# Mutating a minibinder against a bacterial nucleotidyltransferase domain-containing protein

The target is a bacterial nucleotidyltransferase domain-containing protein.

Target sequence: MTMLIQVDEHLATQEITPELLDYIVQKIVREINPQKIILFGSRARGDFRPDSDIDLFIVYDGEEPNRTVLRRLGHLLWGYPFGVDMIVNKPEQVRQNLEGRNPLYLYHIFQDGMVLYERR

Starting binder sequence: FKEFIKRLFGPNEGYIDYLFNRLVRKFLEEFERELRRNFPELSDEEIKRIVSNVKDLLWELFDEMMQ

Computed backbone of the complex, before any changes:
Amino acid sequence: MTMLIQVDEHLATQEITPELLDYIVQKIVREINPQKIILFGSRARGDFRPDSDIDLFIVYDGEEPNRTVLRRLGHLLWGYPFGVDMIVNKPEQVRQNLEGRNPLYLYHIFQDGMVLYERR
Amino acid sequence: FKEFIKRLFGPNEGYIDYLFNRLVRKFLEEFERELRRNFPELSDEEIKRIVSNVKDLLWELFDEMMQ
Repeated sequence: MTMLIQVDEHLATQEITPELLDYIVQKIVREINPQKIILFGSRARGDFRPDSDIDLFIVYDGEEPNRTVLRRLGHLLWGYPFGVDMIVNKPEQVRQNLEGRNPLYLYHIFQDGMVLYERR
Repeated sequence: FKEFIKRLFGPNEGYIDYLFNRLVRKFLEEFERELRRNFPELSDEEIKRIVSNVKDLLWELFDEMMQ
């Protein structure tokens, strides 16, 4: 039904389309109800190869430990022809790293990144 | 090693987990290709089971290392 359309041979061929990204985002949203999902890395910067990974930064304000969430999402997204790699942070972690001037947060995620989802 | 990463990227184990997951995924993709190349008699299900077991083992070892 829903995500089996994503595994349809035509949609999962070799190209990461905006439709595939949205499908991945919606799977994550349904699974963990995050605050925000940000695309970062080469696909956000525009210097990607066709087989480049999808890098997602996820702001998760729920009660589960971040590693538990990461592993659950990893199982959910395993088996696609493209790699999906994720960073999961609580909102307080995001704030602390920005205040601490962590260059990953300042530049690669929040400057160069592209917001794919934000909860209202 | 943990202390070095924390100095570079702040107190954020999420980035360490991201790096580890990425390394495991890339390793397992290559490992699966090698299994198929070297053991063509294995079925697809057998290969997937082997890969899944190695993935779980690597995460168990990582969890222990990060305690």

All structures and effects on binding described here are computational predictions, not measurements.

## Trial 1: Trp59Phe

Modeling suggests that the binder retains its affinity upon Trp59Phe. In binder helix 3, Trp59 lies against target Arg67 and Arg71, while the smaller phenylalanine reaches only Arg71. Nearby contacts rearrange, and a new salt bridge from binder Asp17 to target Arg71 may compensate. The starting design remains the incumbent.

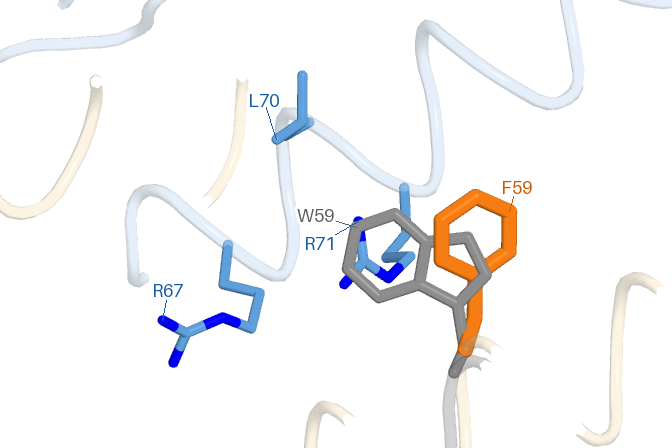
Trp59Phe, with the old side chain in gray, the new one in orange, and target Arg67, Leu70 and Arg71 in blue. Throughout, dashed lines are the polar contacts of just the one model drawn; the text goes by what most predictions agree on, which may be fewer bonds.

## Trial 2: Phe9Tyr/Asp63Arg

The Phe9Tyr/Asp63Arg variant's predicted grip is looser than before. Binder Phe9, in helix 1, has no consistent target contact, but Asp63, in helix 3, forms salt bridges with target Arg67 and Arg71. An arginine there would plausibly repel both. The variant cannot be placed reliably on the target, however, and neither mutation is tested alone. Both are dropped.

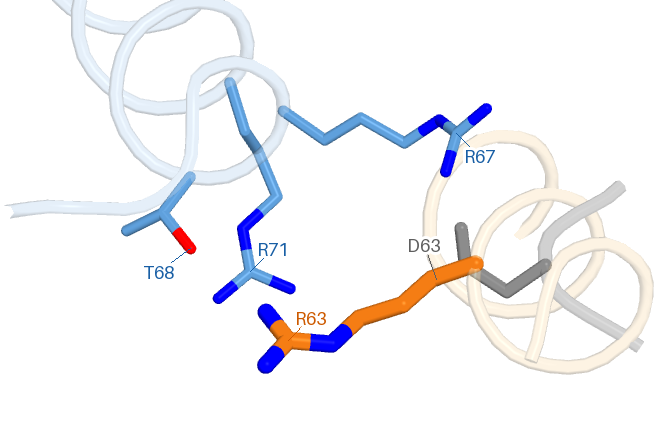
Asp63Arg beside target Arg67, Thr68 and Arg71.

## Trial 3: Asn12Leu/Tyr18Val

The model says Asn12Leu/Tyr18Val weakens the interface. Binder loop residue Asn12 hydrogen-bonds to target Tyr105. Binder Tyr18, in helix 2, nestles against target Phe40, Asp85, Met86 and Ile87 and hydrogen-bonds to target Asp55. Neither new side chain can make such bonds, and valine is probably too short to fill the tyrosine's site. With no dependable bound structure, either change could be responsible. The incumbent stays.

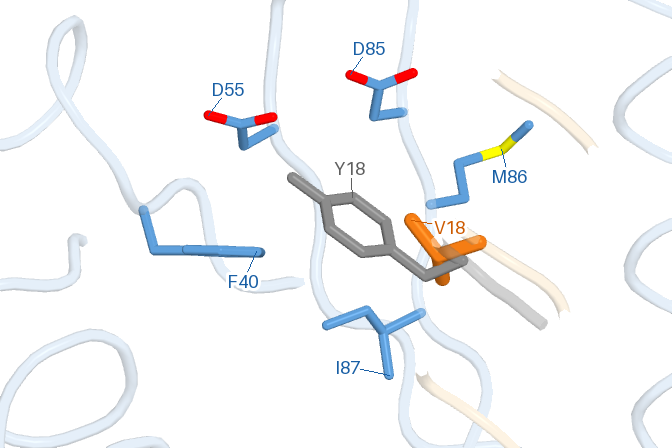
Tyr18Val among target Phe40, Asp55, Asp85, Met86 and Ile87.

## Trial 4: Pro11Tyr/Asp17Phe

The Pro11Tyr/Asp17Phe variant is predicted to be a worse binder than the incumbent. Binder Pro11, in the loop, only grazes target Asn97, whereas binder Asp17, in helix 2, forms a salt bridge with target Arg67. The variant's binding mode is uncertain, so the lost charge pair and a more flexible loop both remain possible causes. Neither mutation is kept.

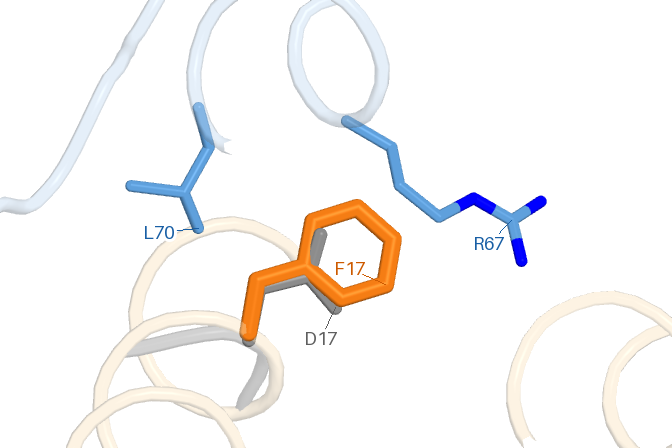
Asp17Phe next to target Arg67 and Leu70.

## Trial 5: Asn12Asp

Modeling suggests that the binder gains affinity upon Asn12Asp. The loop asparagine rests on target Tyr105 and hydrogen-bonds to it, while the aspartate only brushes target Asn89, Asn97 and Tyr105. These contacts do not explain the gain. The variant becomes the incumbent.

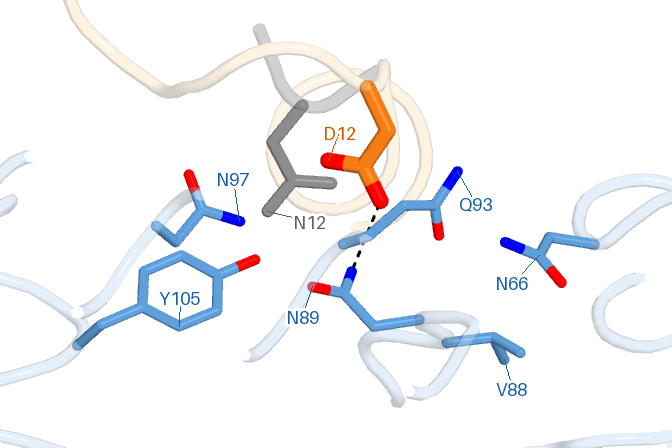
Asn12Asp with nearby target residues, including Asn89, Asn97 and Tyr105.

## Trial 6: Tyr15Gly/Glu45Pro

The Tyr15Gly/Glu45Pro variant's computed hold on the target is looser than before. Binder Tyr15, in helix 2, leans on target Leu104, and binder Glu45, in helix 3, makes no lasting contact. Glycine removes the aromatic ring, and both glycine and proline tend to destabilize helices. No trustworthy complex emerges, so lost packing and a disturbed fold cannot be told apart. The pair is discarded.

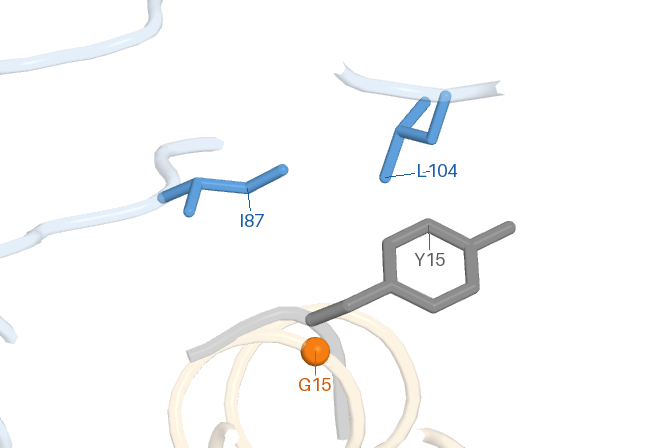
Tyr15Gly near target Ile87 and Leu104.

## Trial 7: Trp59Phe

The model says Trp59Phe, now alongside Asp12, leaves the interface about as strong. Binder Trp59 here touches target Arg67, Leu70 and Arg71. With phenylalanine, the binder shifts and the ring meets target Arg71 and Trp78, apparently an even trade. The incumbent keeps its tryptophan.

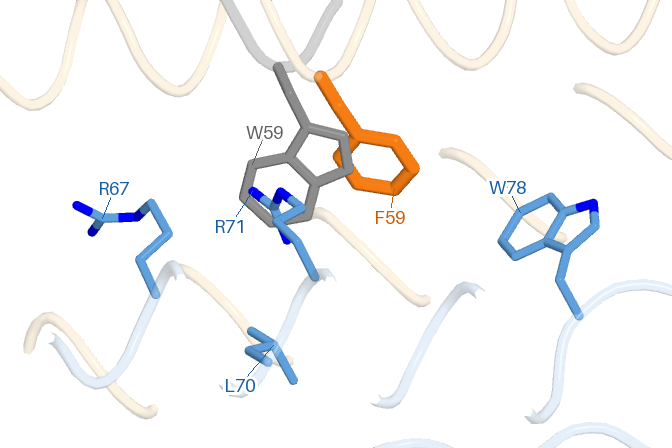
Trp59Phe with target Arg67, Leu70, Arg71 and Trp78.

## Trial 8: Arg25Asn

The Arg25Asn variant is expected to bind less well than the incumbent. In binder helix 2, Arg25 forms salt bridges with target Asp53 and Asp85 and lies against target Trp78 and Gly83. Asparagine keeps only the Trp78 contact, which suggests that this acidic patch needs a long, positively charged partner. Arg25 stays.

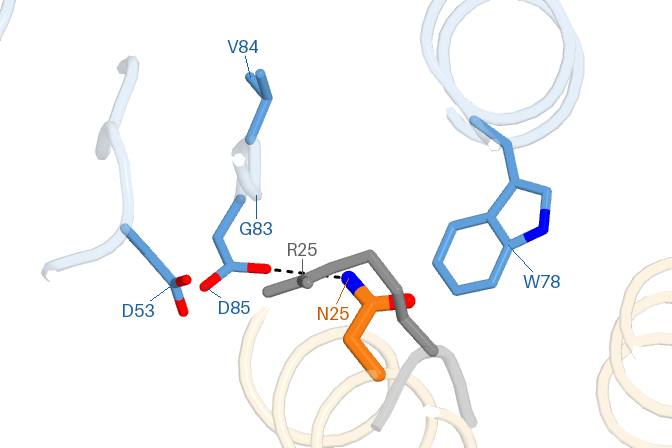
Arg25Asn facing target Asp53, Trp78, Gly83 and Asp85.

## Trial 9: Lys48Gln

Modeling suggests that affinity is retained upon Lys48Gln. In binder helix 3, the lysine just reaches target Ile5, and the glutamine just reaches target Trp78, so the position appears peripheral. A salt bridge between binder Glu13 and target Arg67 disappears without evident cost. The mutation is not carried forward.

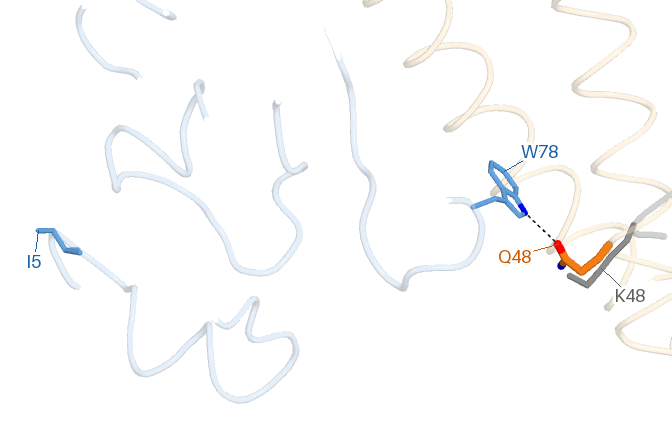
Lys48Gln near target Ile5 and Trp78.

## Trial 10: Val51Ile

The Val51Ile variant's predicted grip is about as tight as before. Both side chains sit against target Trp78 from binder helix 3, and the extra carbon seems to add little. Binder Glu13 again loses its salt bridge to target Arg67. The incumbent is unchanged.

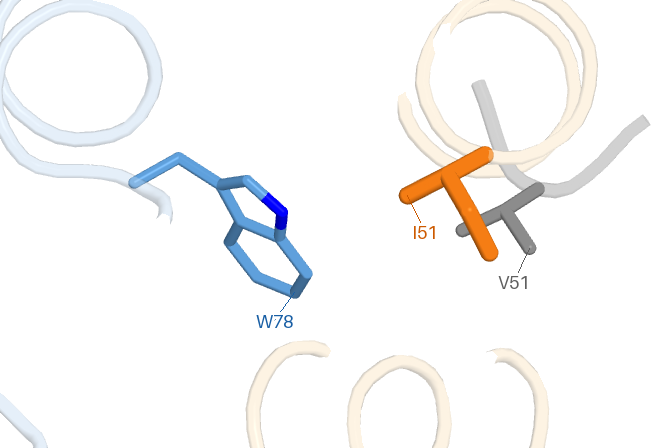
Val51Ile beside target Trp78.

## Trial 11: Phe9Leu

The model says Phe9Leu leaves the interface intact. Neither residue at this position in binder helix 1 engages the target consistently, and leucine preserves the hydrophobic character, which may explain the tolerance. Phe9 is retained.

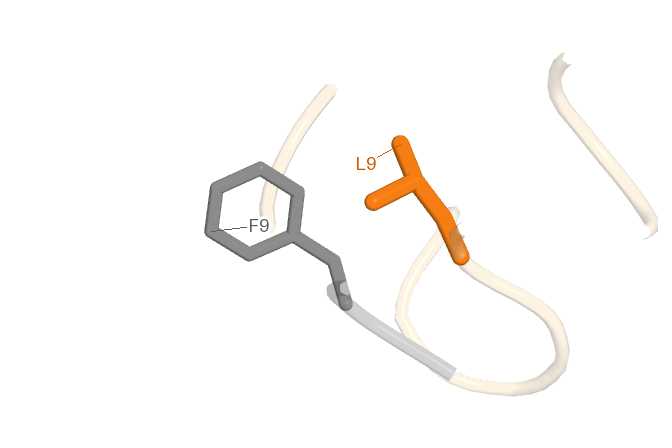
Phe9Leu, with the old binder overlaid on the new pose and no target residue close enough to draw.

## Trial 12: Lys55Tyr

The Lys55Tyr variant is predicted to be a better binder than the incumbent. In binder helix 3, Lys55 only skims target His75 and Trp78. Tyrosine settles against Arg71, Gly74 and His75 on a target helix and hydrogen-bonds to the Arg71 backbone. Glycine's lack of a side chain probably leaves room for the flat ring, and removing a positive charge near Arg71 may also help. Binder Asp56 gains a contact with that arginine, and binder Glu60 a salt bridge. Tyr55 is carried forward.

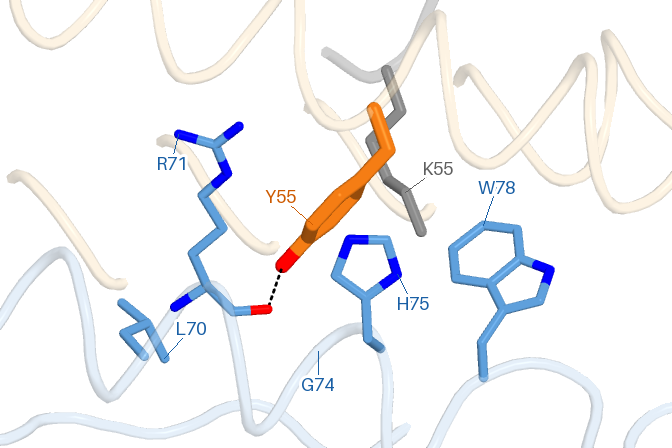
Lys55Tyr alongside target Leu70, Arg71, Gly74, His75 and Trp78.

## Trial 13: Asn21Ala/Trp59Phe

Modeling suggests that, upon Asn21Ala/Trp59Phe, the binder gains a great deal of affinity. Binder position 21, in helix 2, still touches target Leu70, and binder position 59 still touches target Arg67, Leu70 and Arg71, so the contacts do not explain the jump. Alanine favors helices and may suit leucine better than a polar amide does. Trp59Phe alone makes little difference in earlier designs, but those lack Tyr55, and Asn21Ala is not tested separately. The credit therefore goes to the pair, and both join the incumbent.

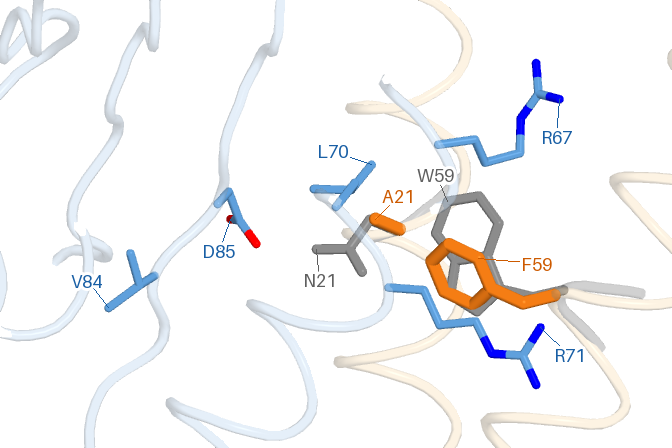
Asn21Ala/Trp59Phe with target Arg67, Leu70, Arg71, Val84 and Asp85.

## Trial 14: Asp12Met/Tyr55Asn

The Asp12Met/Tyr55Asn variant's modeled grip is far looser than before. In this incumbent, binder Asp12 rests on and hydrogen-bonds to target Tyr105, whereas methionine merely grazes target Asn97, Asn102 and Leu104. Binder Asn55 gives up the tyrosine's packing and backbone hydrogen bond, hardly reaching target His75. Other contacts with target Trp78 and Arg67 also vanish. Both mutations may contribute by loosening separate anchors, and both are rejected.

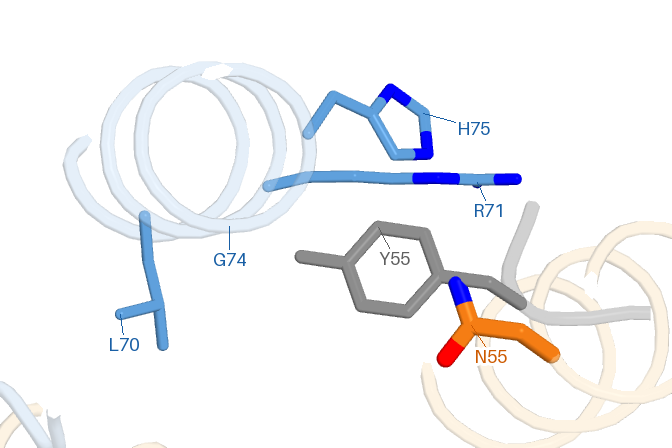
Tyr55Asn opposite target Leu70, Arg71, Gly74 and His75.

## Trial 15: Glu32Leu/Glu60Asp

The model says Glu32Leu/Glu60Asp strengthens the interface. In binder helix 2, Glu32 hydrogen-bonds to target Trp78, while leucine makes nonpolar contact with target Leu4 and Trp78. In binder helix 3, the shorter Asp60 preserves the salt bridge to target Arg71. Binder Asp12 gains a hydrogen bond to target Asn97, and binder Asp63 a salt bridge to target Arg71, though binder Glu29 and Asp56 lose some packing. Covering hydrophobic surface is a plausible benefit, but neither mutation is isolated. Both are kept.

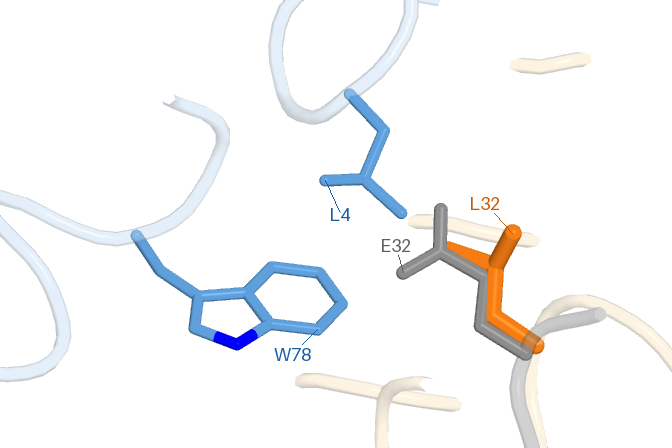
Glu32Leu next to target Leu4 and Trp78.

## Trial 16: Asp63Ser

The Asp63Ser variant is computed to be a worse binder than the incumbent. Binder Asp63 pairs with target Arg67 and Arg71, which the short, neutral serine scarcely reaches. Binder Asp12 also loses its hydrogen bond to target Asn97. Together with trial 2, this suggests that position 63 needs a negative charge. Asp63 stays.

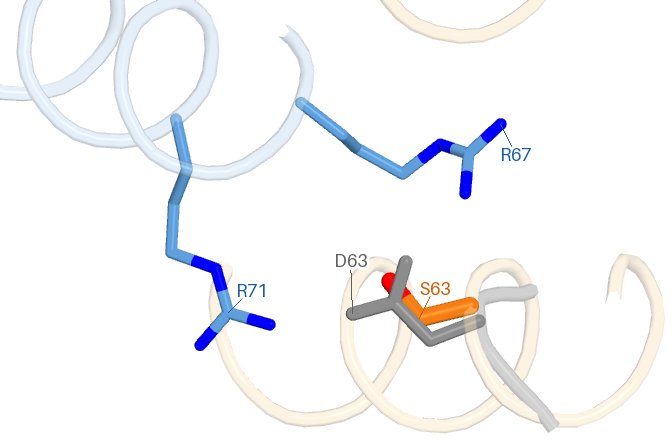
Asp63Ser facing target Arg67 and Arg71.

## The resulting design: Asn12Asp/Asn21Ala/Glu32Leu/Lys55Tyr/Trp59Phe/Glu60Asp

The best design is the incumbent from trial 15. It is predicted to bind far better than the start, with a confidently modeled interface.

Final binder sequence: FKEFIKRLFGPDEGYIDYLFARLVRKFLEEFLRELRRNFPELSDEEIKRIVSNVYDLLFDLFDEMMQ

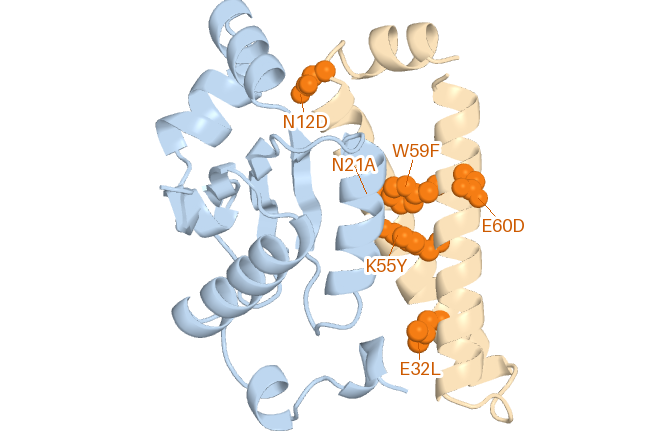
The whole final complex, with the target in pale blue, the binder in pale orange and the side chains that differ from the start as orange spheres.

## What this target wants from a binder

The predictions favor complementary charge at two patches. Target Arg67 and Arg71 are met by acidic binder residues, notably Asp63, supported by Asp17 and Asp60. Target Asp53 and Asp85 favor a long, basic side chain at binder position 25.

Around these charges, the favored design places Tyr18 against the target's strands and Tyr55 over target Gly74. It has an aspartate at loop position 12, near target Tyr105, and an aromatic ring at 59. It also carries a small Ala21 against target Leu70 and a hydrophobic Leu32 by target Leu4 and Trp78, though each is supported only as part of a pair.

The predictions argue against removing the charge at binder position 25 or 63. Less directly, paired mutations warn against shrinking Tyr15, Tyr18 or Tyr55, making position 12 or 17 hydrophobic, or putting glycine or proline into the helices. The modest changes tried at positions 9, 48 and 51 are tolerated but bring no predicted gain.